# Editing a minibinder against a Prevotella Spi protease inhibitor domain

The surface this binder covers is a target helix with its neighboring strand and loops, where phenylalanines, a leucine and a valine lie beside an acidic aspartate. It belongs to an Spi protease inhibitor domain-containing protein from Prevotella sp. 885, and the sequence shown may be one domain of that protein. All structures and binding effects described here are computed predictions, not measurements.

Target sequence: MVVSLFFRKFAAKIRLMQVSKKILNFVSENLGSAYSVSPIGEMDGDSCFSAYIKNEKTGFPVALVLDSNGKITDFEGFLALDVIASFKKN

Starting binder, 70 residues: SERLQAKKPAYDAADAAYAVIREKAPELSEEELRAAESELGRLLEQIANGRSSQLEEYRQETIEFKKSIQ

In silico complex, binder last:
Amino acid sequence: MVVSLFFRKFAAKIRLMQVSKKILNFVSENLGSAYSVSPIGEMDGDSCFSAYIKNEKTGFPVALVLDSNGKITDFEGFLALDVIASFKKN
Amino acid sequence: SERLQAKKPAYDAADAAYAVIREKAPELSEEELRAAESELGRLLEQIANGRSSQLEEYRQETIEFKKSIQ
Repeated sequence: MVVSLFFRKFAAKIRLMQVSKKILNFVSENLGSAYSVSPIGEMDGDSCFSAYIKNEKTGFPVALVLDSNGKITDFEGFLALDVIASFKKN
Repeated sequence: SERLQAKKPAYDAADAAYAVIREKAPELSEEELRAAESELGRLLEQIANGRSSQLEEYRQETIEFKKSIQ
């Protein structure tokens, strides 16, 4: 029981790290190292993330969409806010 | 994300109106600032009228942020 739960948590961490690496590389290369990234959900089968500047009190996040082909598209401004808010209610 | 790309033009207009406020607020008169805020509000209202109630919450958060920079 305890060992099985450990493997489930370990496997989930490995899977999250793999997705996070692709997104983190994109964020580092295109937005900058000041951004922190969080998963927010799925939209039409695509994985969605938000990126915020660390320790910033104000400002707009970036919304990131990773499709099944591995293509990452970013959105900014009010559209990014709308995308992120859609997951707060769903 | 073709649906999100199709929505960008309306949001780009609101983003541009917000940038005027954010970047030029110290240089604007009270009347100019009020007009810029009214234009942003109008653009956000158009977006909200075509969308769910979720956008209304973002309008409120944006208004509170705008107040925090005054």

The binder has three helices. The first runs along the target, the second also reaches target F78, and the third makes no steady contact. Each trial edits the running best and is compared with it.

## Trial 1: E57→D and F65→Q

Binder E57 and F65 sit in the third helix, with no lasting target contact. What happens when they become aspartate and glutamine?

The variant ranks about the same, and the start remains the running best. Neither new residue engages the target, which probably explains the indifference.

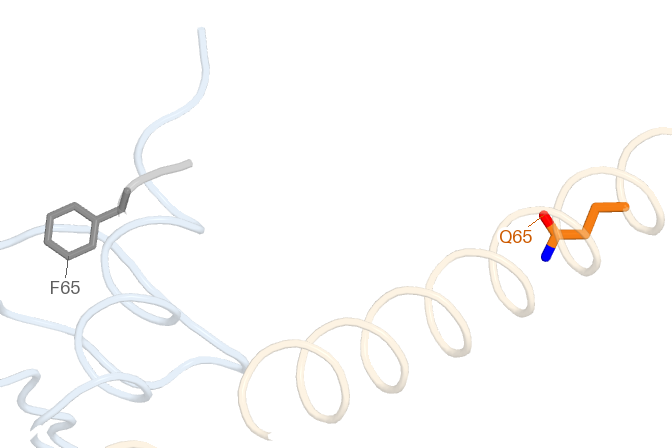
F65→Q, with the old binder laid onto the new pose, shows the old side chain in gray and the new in orange; target residues, blue in close-ups, are too distant to appear. Throughout, dashed lines are the polar contacts of just the one model drawn; the discussion ignores those that don't recur across predictions.

## Trial 2: D15→K and Q54→Y

In the first helix, D15 rests against target G77 and hydrogen-bonds to the backbone of target F78, while Q54 in the third helix has no steady partner. How do lysine at 15 and tyrosine at 54 fare?

The pair makes a far poorer predicted binder and is dropped. The variant cannot be placed reliably on the target. Lysine cannot accept a backbone hydrogen bond as aspartate can, a plausible cause, although Q54→Y may contribute.

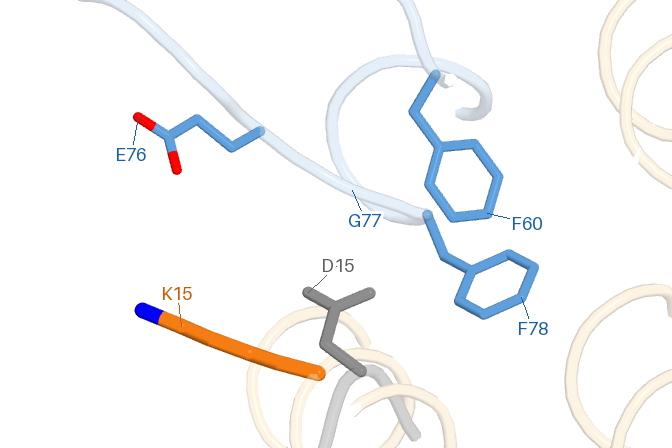
D15→K is shown with target F60, E76, G77 and F78.

## Trial 3: Y11→D and Y18→F

Also in the first helix, Y11 lies against target F78, L79 and D82 and hydrogen-bonds to D82, while Y18 meets target F60 and F78. What follows from aspartate at 11 and phenylalanine at 18?

The design ranks far lower, and neither edit is kept. No dependable pose emerges. Aspartate removes a ring from a hydrophobic patch and brings negative charge near target D82, so it is the likelier cause, but the edits are not separated.

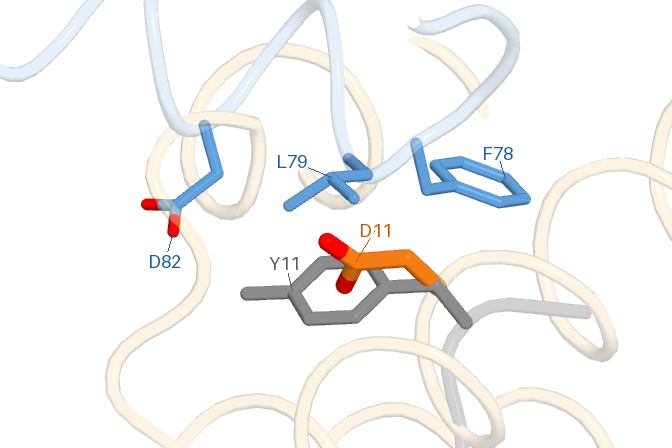
Y11→D, laid onto the earlier design's pose, appears beside target F78, L79 and D82.

## Trial 4: L44→F

Binder L44 reaches from the second helix to target F78. Does phenylalanine here change the ranking?

The edit is computed to be about neutral and is not adopted. F44 still meets target F78, but binder L40 loses its contact with that ring. The larger side chain may simply trade one hydrophobic contact for another.

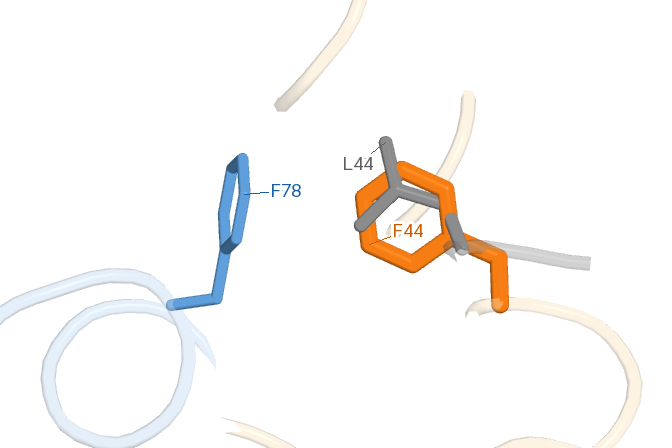
L44→F is drawn next to target F78.

## Trial 5: D15→E and E57→K

Binder D15 holds the target backbone at G77 and F78, and E57 is off the interface. What if the first lengthens to glutamate and the second becomes lysine?

The result is inferior by the score and is set aside. Its placement on the target is uncertain. Glutamate keeps the charge at 15, so the backbone hydrogen bond may depend on aspartate's shorter reach, though the charge reversal at 57 cannot be excluded.

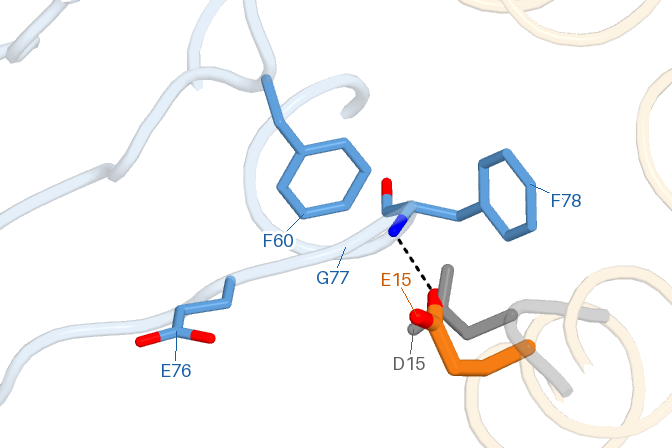
D15→E is seen among target F60, E76, G77 and F78.

## Trial 6: R51→L

R51, in the loop before the binder's third helix, forms a salt bridge with target D82. How does leucine compare?

The two designs rank about level, so arginine stays. L51 rests against target D82, the pose shifts, and binder Y58 gains contact with target F60. The new packing may offset the lost charge pair.

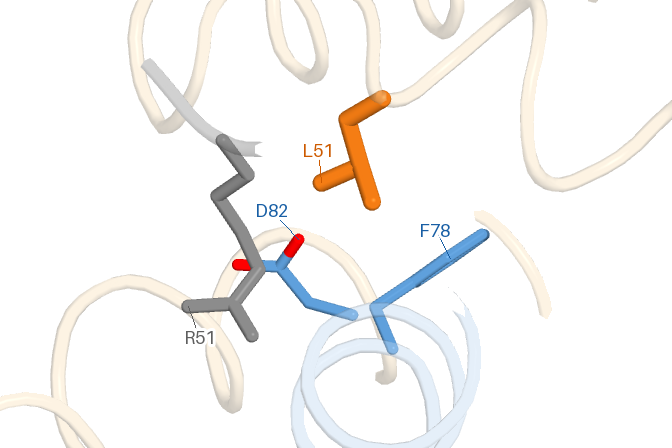
R51→L is shown with target F78 and D82, the old binder laid onto the new pose.

## Trial 7: E57→P

Binder E57 makes no regular contact with the target. What does proline do at this third-helix position?

Predicted binding is essentially unchanged, and the edit is left behind. P57 also stays clear of the target. Proline often disturbs a helix, but any disturbance here seems to matter little to the interface.

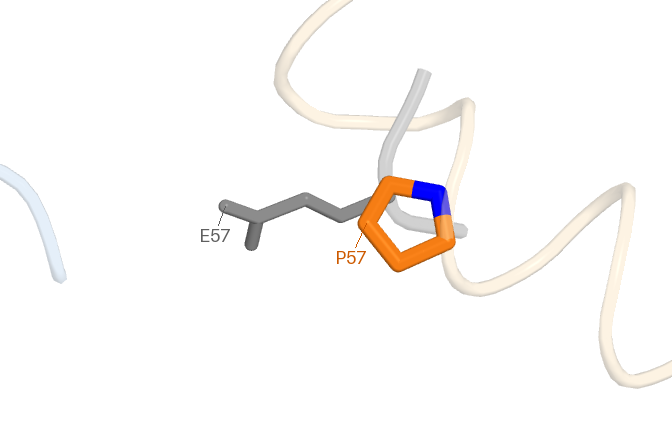
E57→P appears with the old binder laid onto the new pose and no target residue in range.

## Trial 8: S52→P

Binder S52 begins the third helix and has no steady target partner. What comes of proline here?

This variant is a better predicted binder and becomes the running best. P52 does not engage the target either, but the pose shifts. Binder K7 gains a salt bridge with target D82, while the bridges from binder R3 to target D44 and from binder R51 to target D82 disappear. Proline suits helix starts and may stiffen this junction, so the benefit is probably indirect.

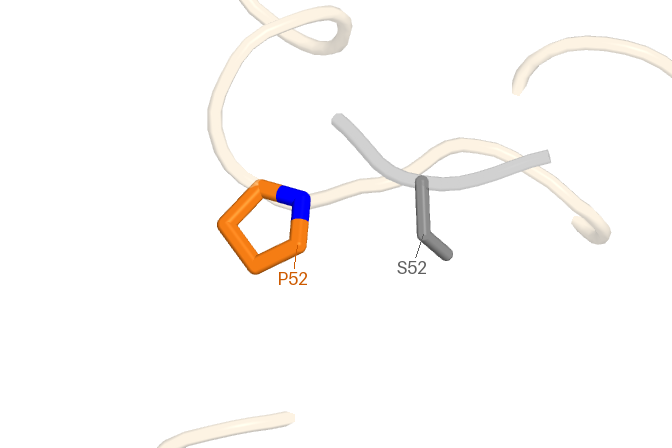
S52→P is viewed with the old binder laid onto the new pose and no target residue near enough to draw.

## Trial 9: R3→M and L4→N

Early in the first helix, R3 now lacks a steady partner, while L4 nestles among target M43, F75, L79 and V83. How does the design respond to methionine at 3 and asparagine at 4?

It ranks higher, and both edits join P52 in the running best. M3 makes no lasting contact, and N4 retains only target V83. The contacts do not explain the gain, and neither edit can be credited alone.

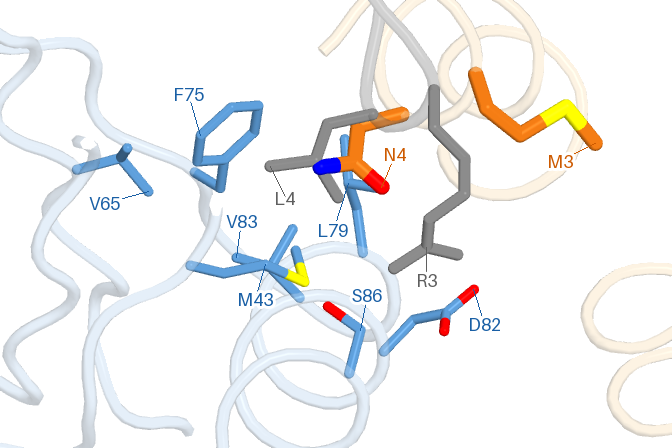
L4→N and R3→M are shown with target residues including M43, F75, L79 and V83.

## Trial 10: Y11→W and L44→M

Binder Y11 spans target F78, L79 and D82, hydrogen-bonding to the last, and L44 adjoins target F78. What is the effect of tryptophan at 11 with methionine at 44?

The combination is computed to be strongly unfavorable and is discarded. The complex has no trustworthy arrangement. Tryptophan is bulkier and lacks tyrosine's hydroxyl, so it may fit poorly beside target D82, but methionine may share the blame.

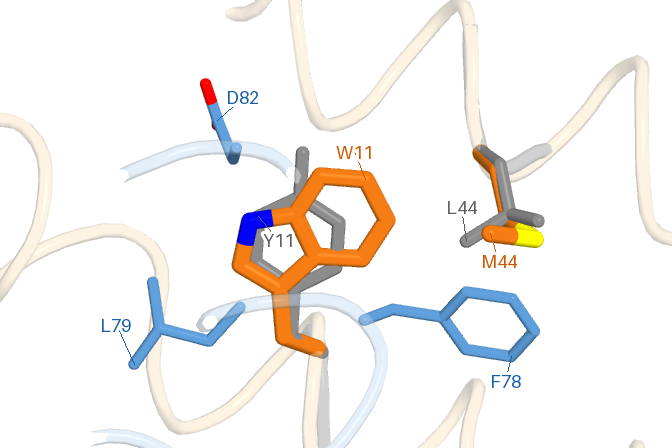
Y11→W and L44→M, laid onto the earlier design's pose, are drawn with target F78, L79 and D82.

## Trial 11: A14→F and A48→G

A14 in the first helix sits against target F78, and A48 in the second just grazes target D82. Where do phenylalanine at 14 and glycine at 48 leave the design?

It is far inferior by the score, so both alanines stay. With no reliable pose, the cause is conjecture: a large ring may crowd target F78, glycine may loosen the second helix, or both.

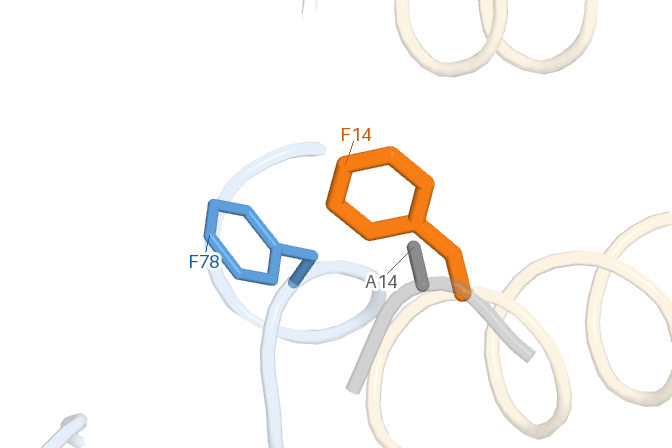
A14→F is pictured beside target F78.

## Trial 12: Q5→S and K8→F

In the first helix, Q5 brushes target T73 and F75, and K8 leans on target L79. What happens with serine at 5 and phenylalanine at 8?

A much poorer predicted binder results, and the running best stands. S5 has no steady contact, F8 still meets target L79, and binder Y11 loses its hydrogen bond to target D82. That loss may underlie the drop, though either edit could cause it.

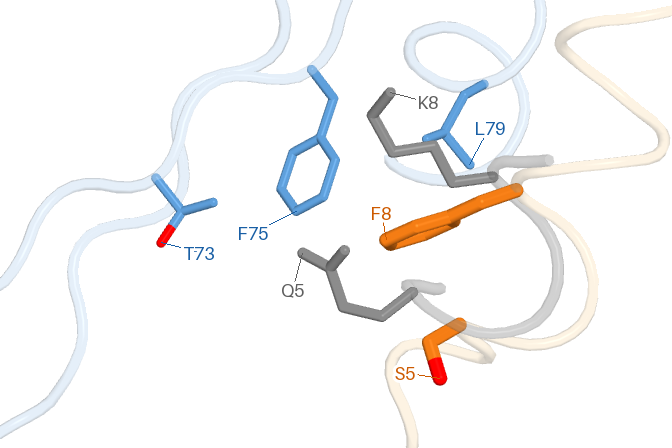
K8→F and Q5→S appear with target T73, F75 and L79.

## Trial 13: M3→R and E45→S

Neither M3 in the first helix nor E45 in the second has a regular target contact. What if arginine returns at 3 while 45 becomes serine?

The variant is superior by the score, and both edits are carried forward. R3 now forms a salt bridge with target D82, whereas its original partner was target D44. S45 stays off the interface. The bridge is a plausible reason, but removing a negative charge at 45 may also help against an acidic site.

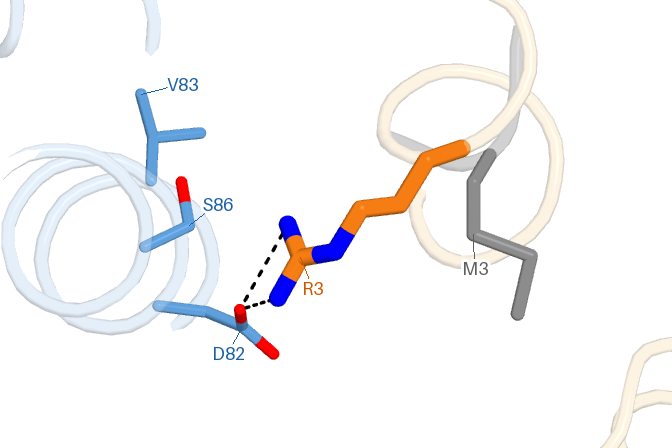
M3→R is shown near target D82, V83 and S86.

## Trial 14: N4→E

In the running best, binder N4 lies against target F75. How does glutamate fare in its place?

This single edit ranks far lower and is rejected. The binder's position becomes uncertain. Leucine and asparagine, both uncharged, are accommodated here, which suggests that a negative charge is costly near this hydrophobic patch and target D82.

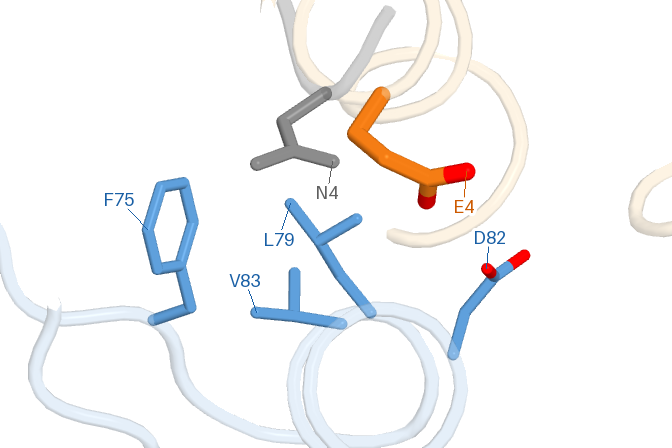
N4→E, laid onto the earlier design's pose, is seen with target F75, L79, D82 and V83.

## Trial 15: K7→R and L44→M

K7 in the first helix makes a salt bridge with target D82, and binder L44 contacts target F78. What do arginine at 7 and methionine at 44 bring?

Together they are computed to be unfavorable, and neither is retained. M44 keeps the contact with target F78, but R7 only skims target D82. Positive charge alone apparently does not secure the bridge, although methionine could carry its own cost.

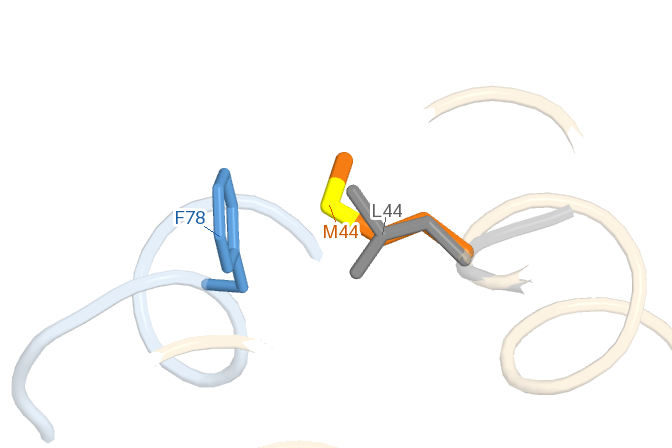
L44→M is drawn against target F78.

## Trial 16: R3→H and L44→M

Binder R3 pairs with target D82, while L44 borders target F78. How does histidine at 3 do alongside methionine at 44?

The design is a poorer predicted binder and is passed over. H3, shorter and mostly uncharged, has no steady contact, while M44 again meets target F78. The lost bridge is a reasonable explanation, yet every variant containing M44 ranks lower, and none tests it alone.

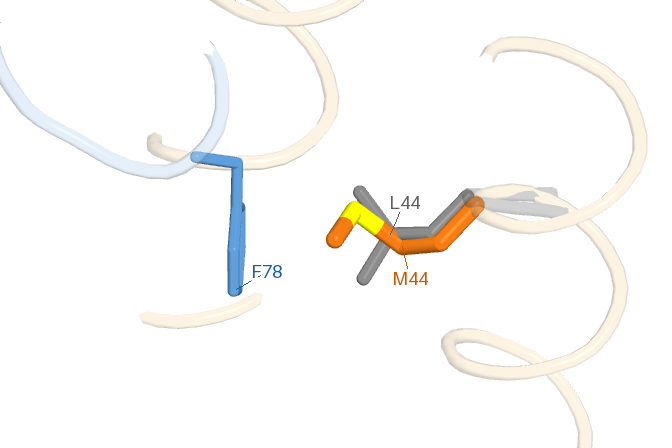
L44→M in this variant is shown with target F78.

## Trial 17: K7→A and Y18→F

Binder K7 bridges to target D82, and Y18 lies against target F60 and F78. What follows when they become alanine and phenylalanine?

The variant ranks far lower, leaving the running best in place. F18 keeps its aromatic partners, but A7 no longer reaches the target, and binder R3 also loses its bridge to target D82. The loss of charge pairing seems the likelier cause, though the edits are not tested separately.

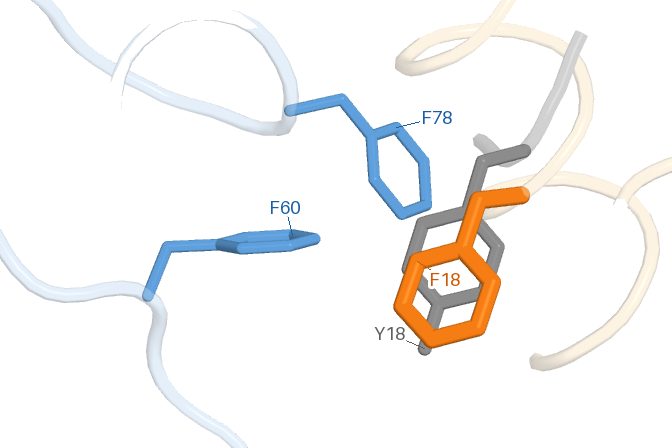
Y18→F appears beside target F60 and F78.

## Trial 18: Y18→L

Binder Y18 presents its ring to target F60 and F78. What does leucine do there, with nothing else changed?

The score barely moves, and tyrosine stays. L18 touches the same target residues, suggesting that this position needs hydrophobic bulk more than a ring or a hydroxyl. That also points toward the edits at 11 and 7 as the costly ones in trials 3 and 17.

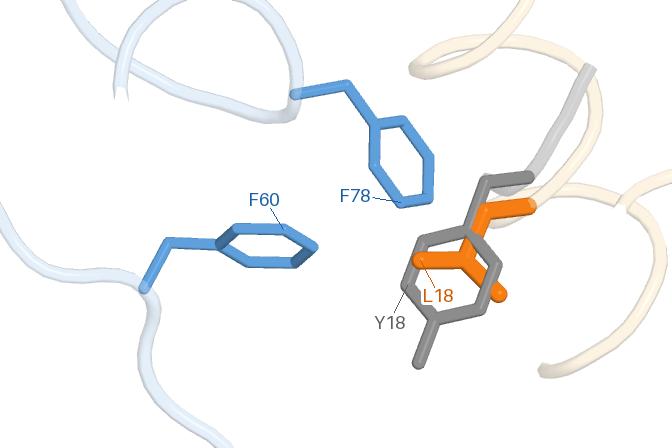
Y18→L is pictured with target F60 and F78.

## The final design: L4→N, E45→S and S52→P

The overall best is the design from trial 13. It is a far better predicted binder than the start, and its interface is modelled with confidence. Because position 3 returns to arginine, its net edits are L4→N, E45→S and S52→P.

Final sequence: SERNQAKKPAYDAADAAYAVIREKAPELSEEELRAAESELGRLLSQIANGRPSQLEEYRQETIEFKKSIQ

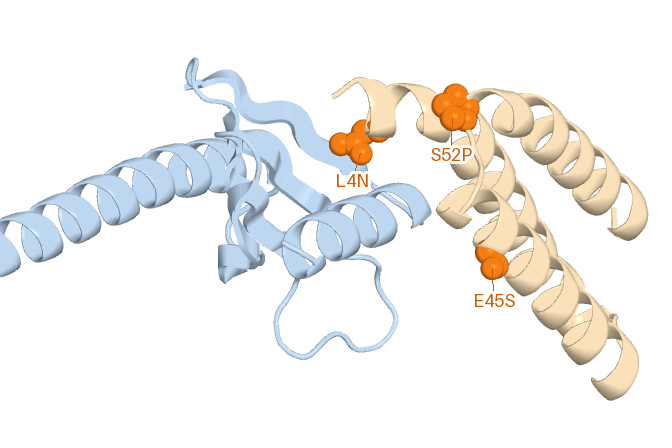
The whole final complex shows the target in pale blue and the binder in pale orange, with side chains that differ from the start as orange spheres.

## What this target wants from a binder

The predictions favor a hydrophobic cradle around target F78, built from binder Y11, A14, Y18, L40 and L44. Tyrosine appears to suit position 11 because it combines packing with a hydrogen bond to target D82. A small residue is favored at 14, as is aspartate at 15 to meet the target backbone, though all these preferences come from paired edits. Single edits show some latitude, with leucine tolerated at 18 and phenylalanine at 44.

They also favor positive side chains that reach target D82, here R3 and K7, with an uncharged residue at 4 near target F75 and with K8 lying along target L79. Away from the contacts, proline at 52 helps, perhaps by steadying the start of the third helix.

The clearest thing to avoid is glutamate at 4. Designs also rank lower when they include a bulky ring at 14, replace Y11 or D15, or lose the bonds to target D82 that binder R3, K7 and Y11 make in the final pose.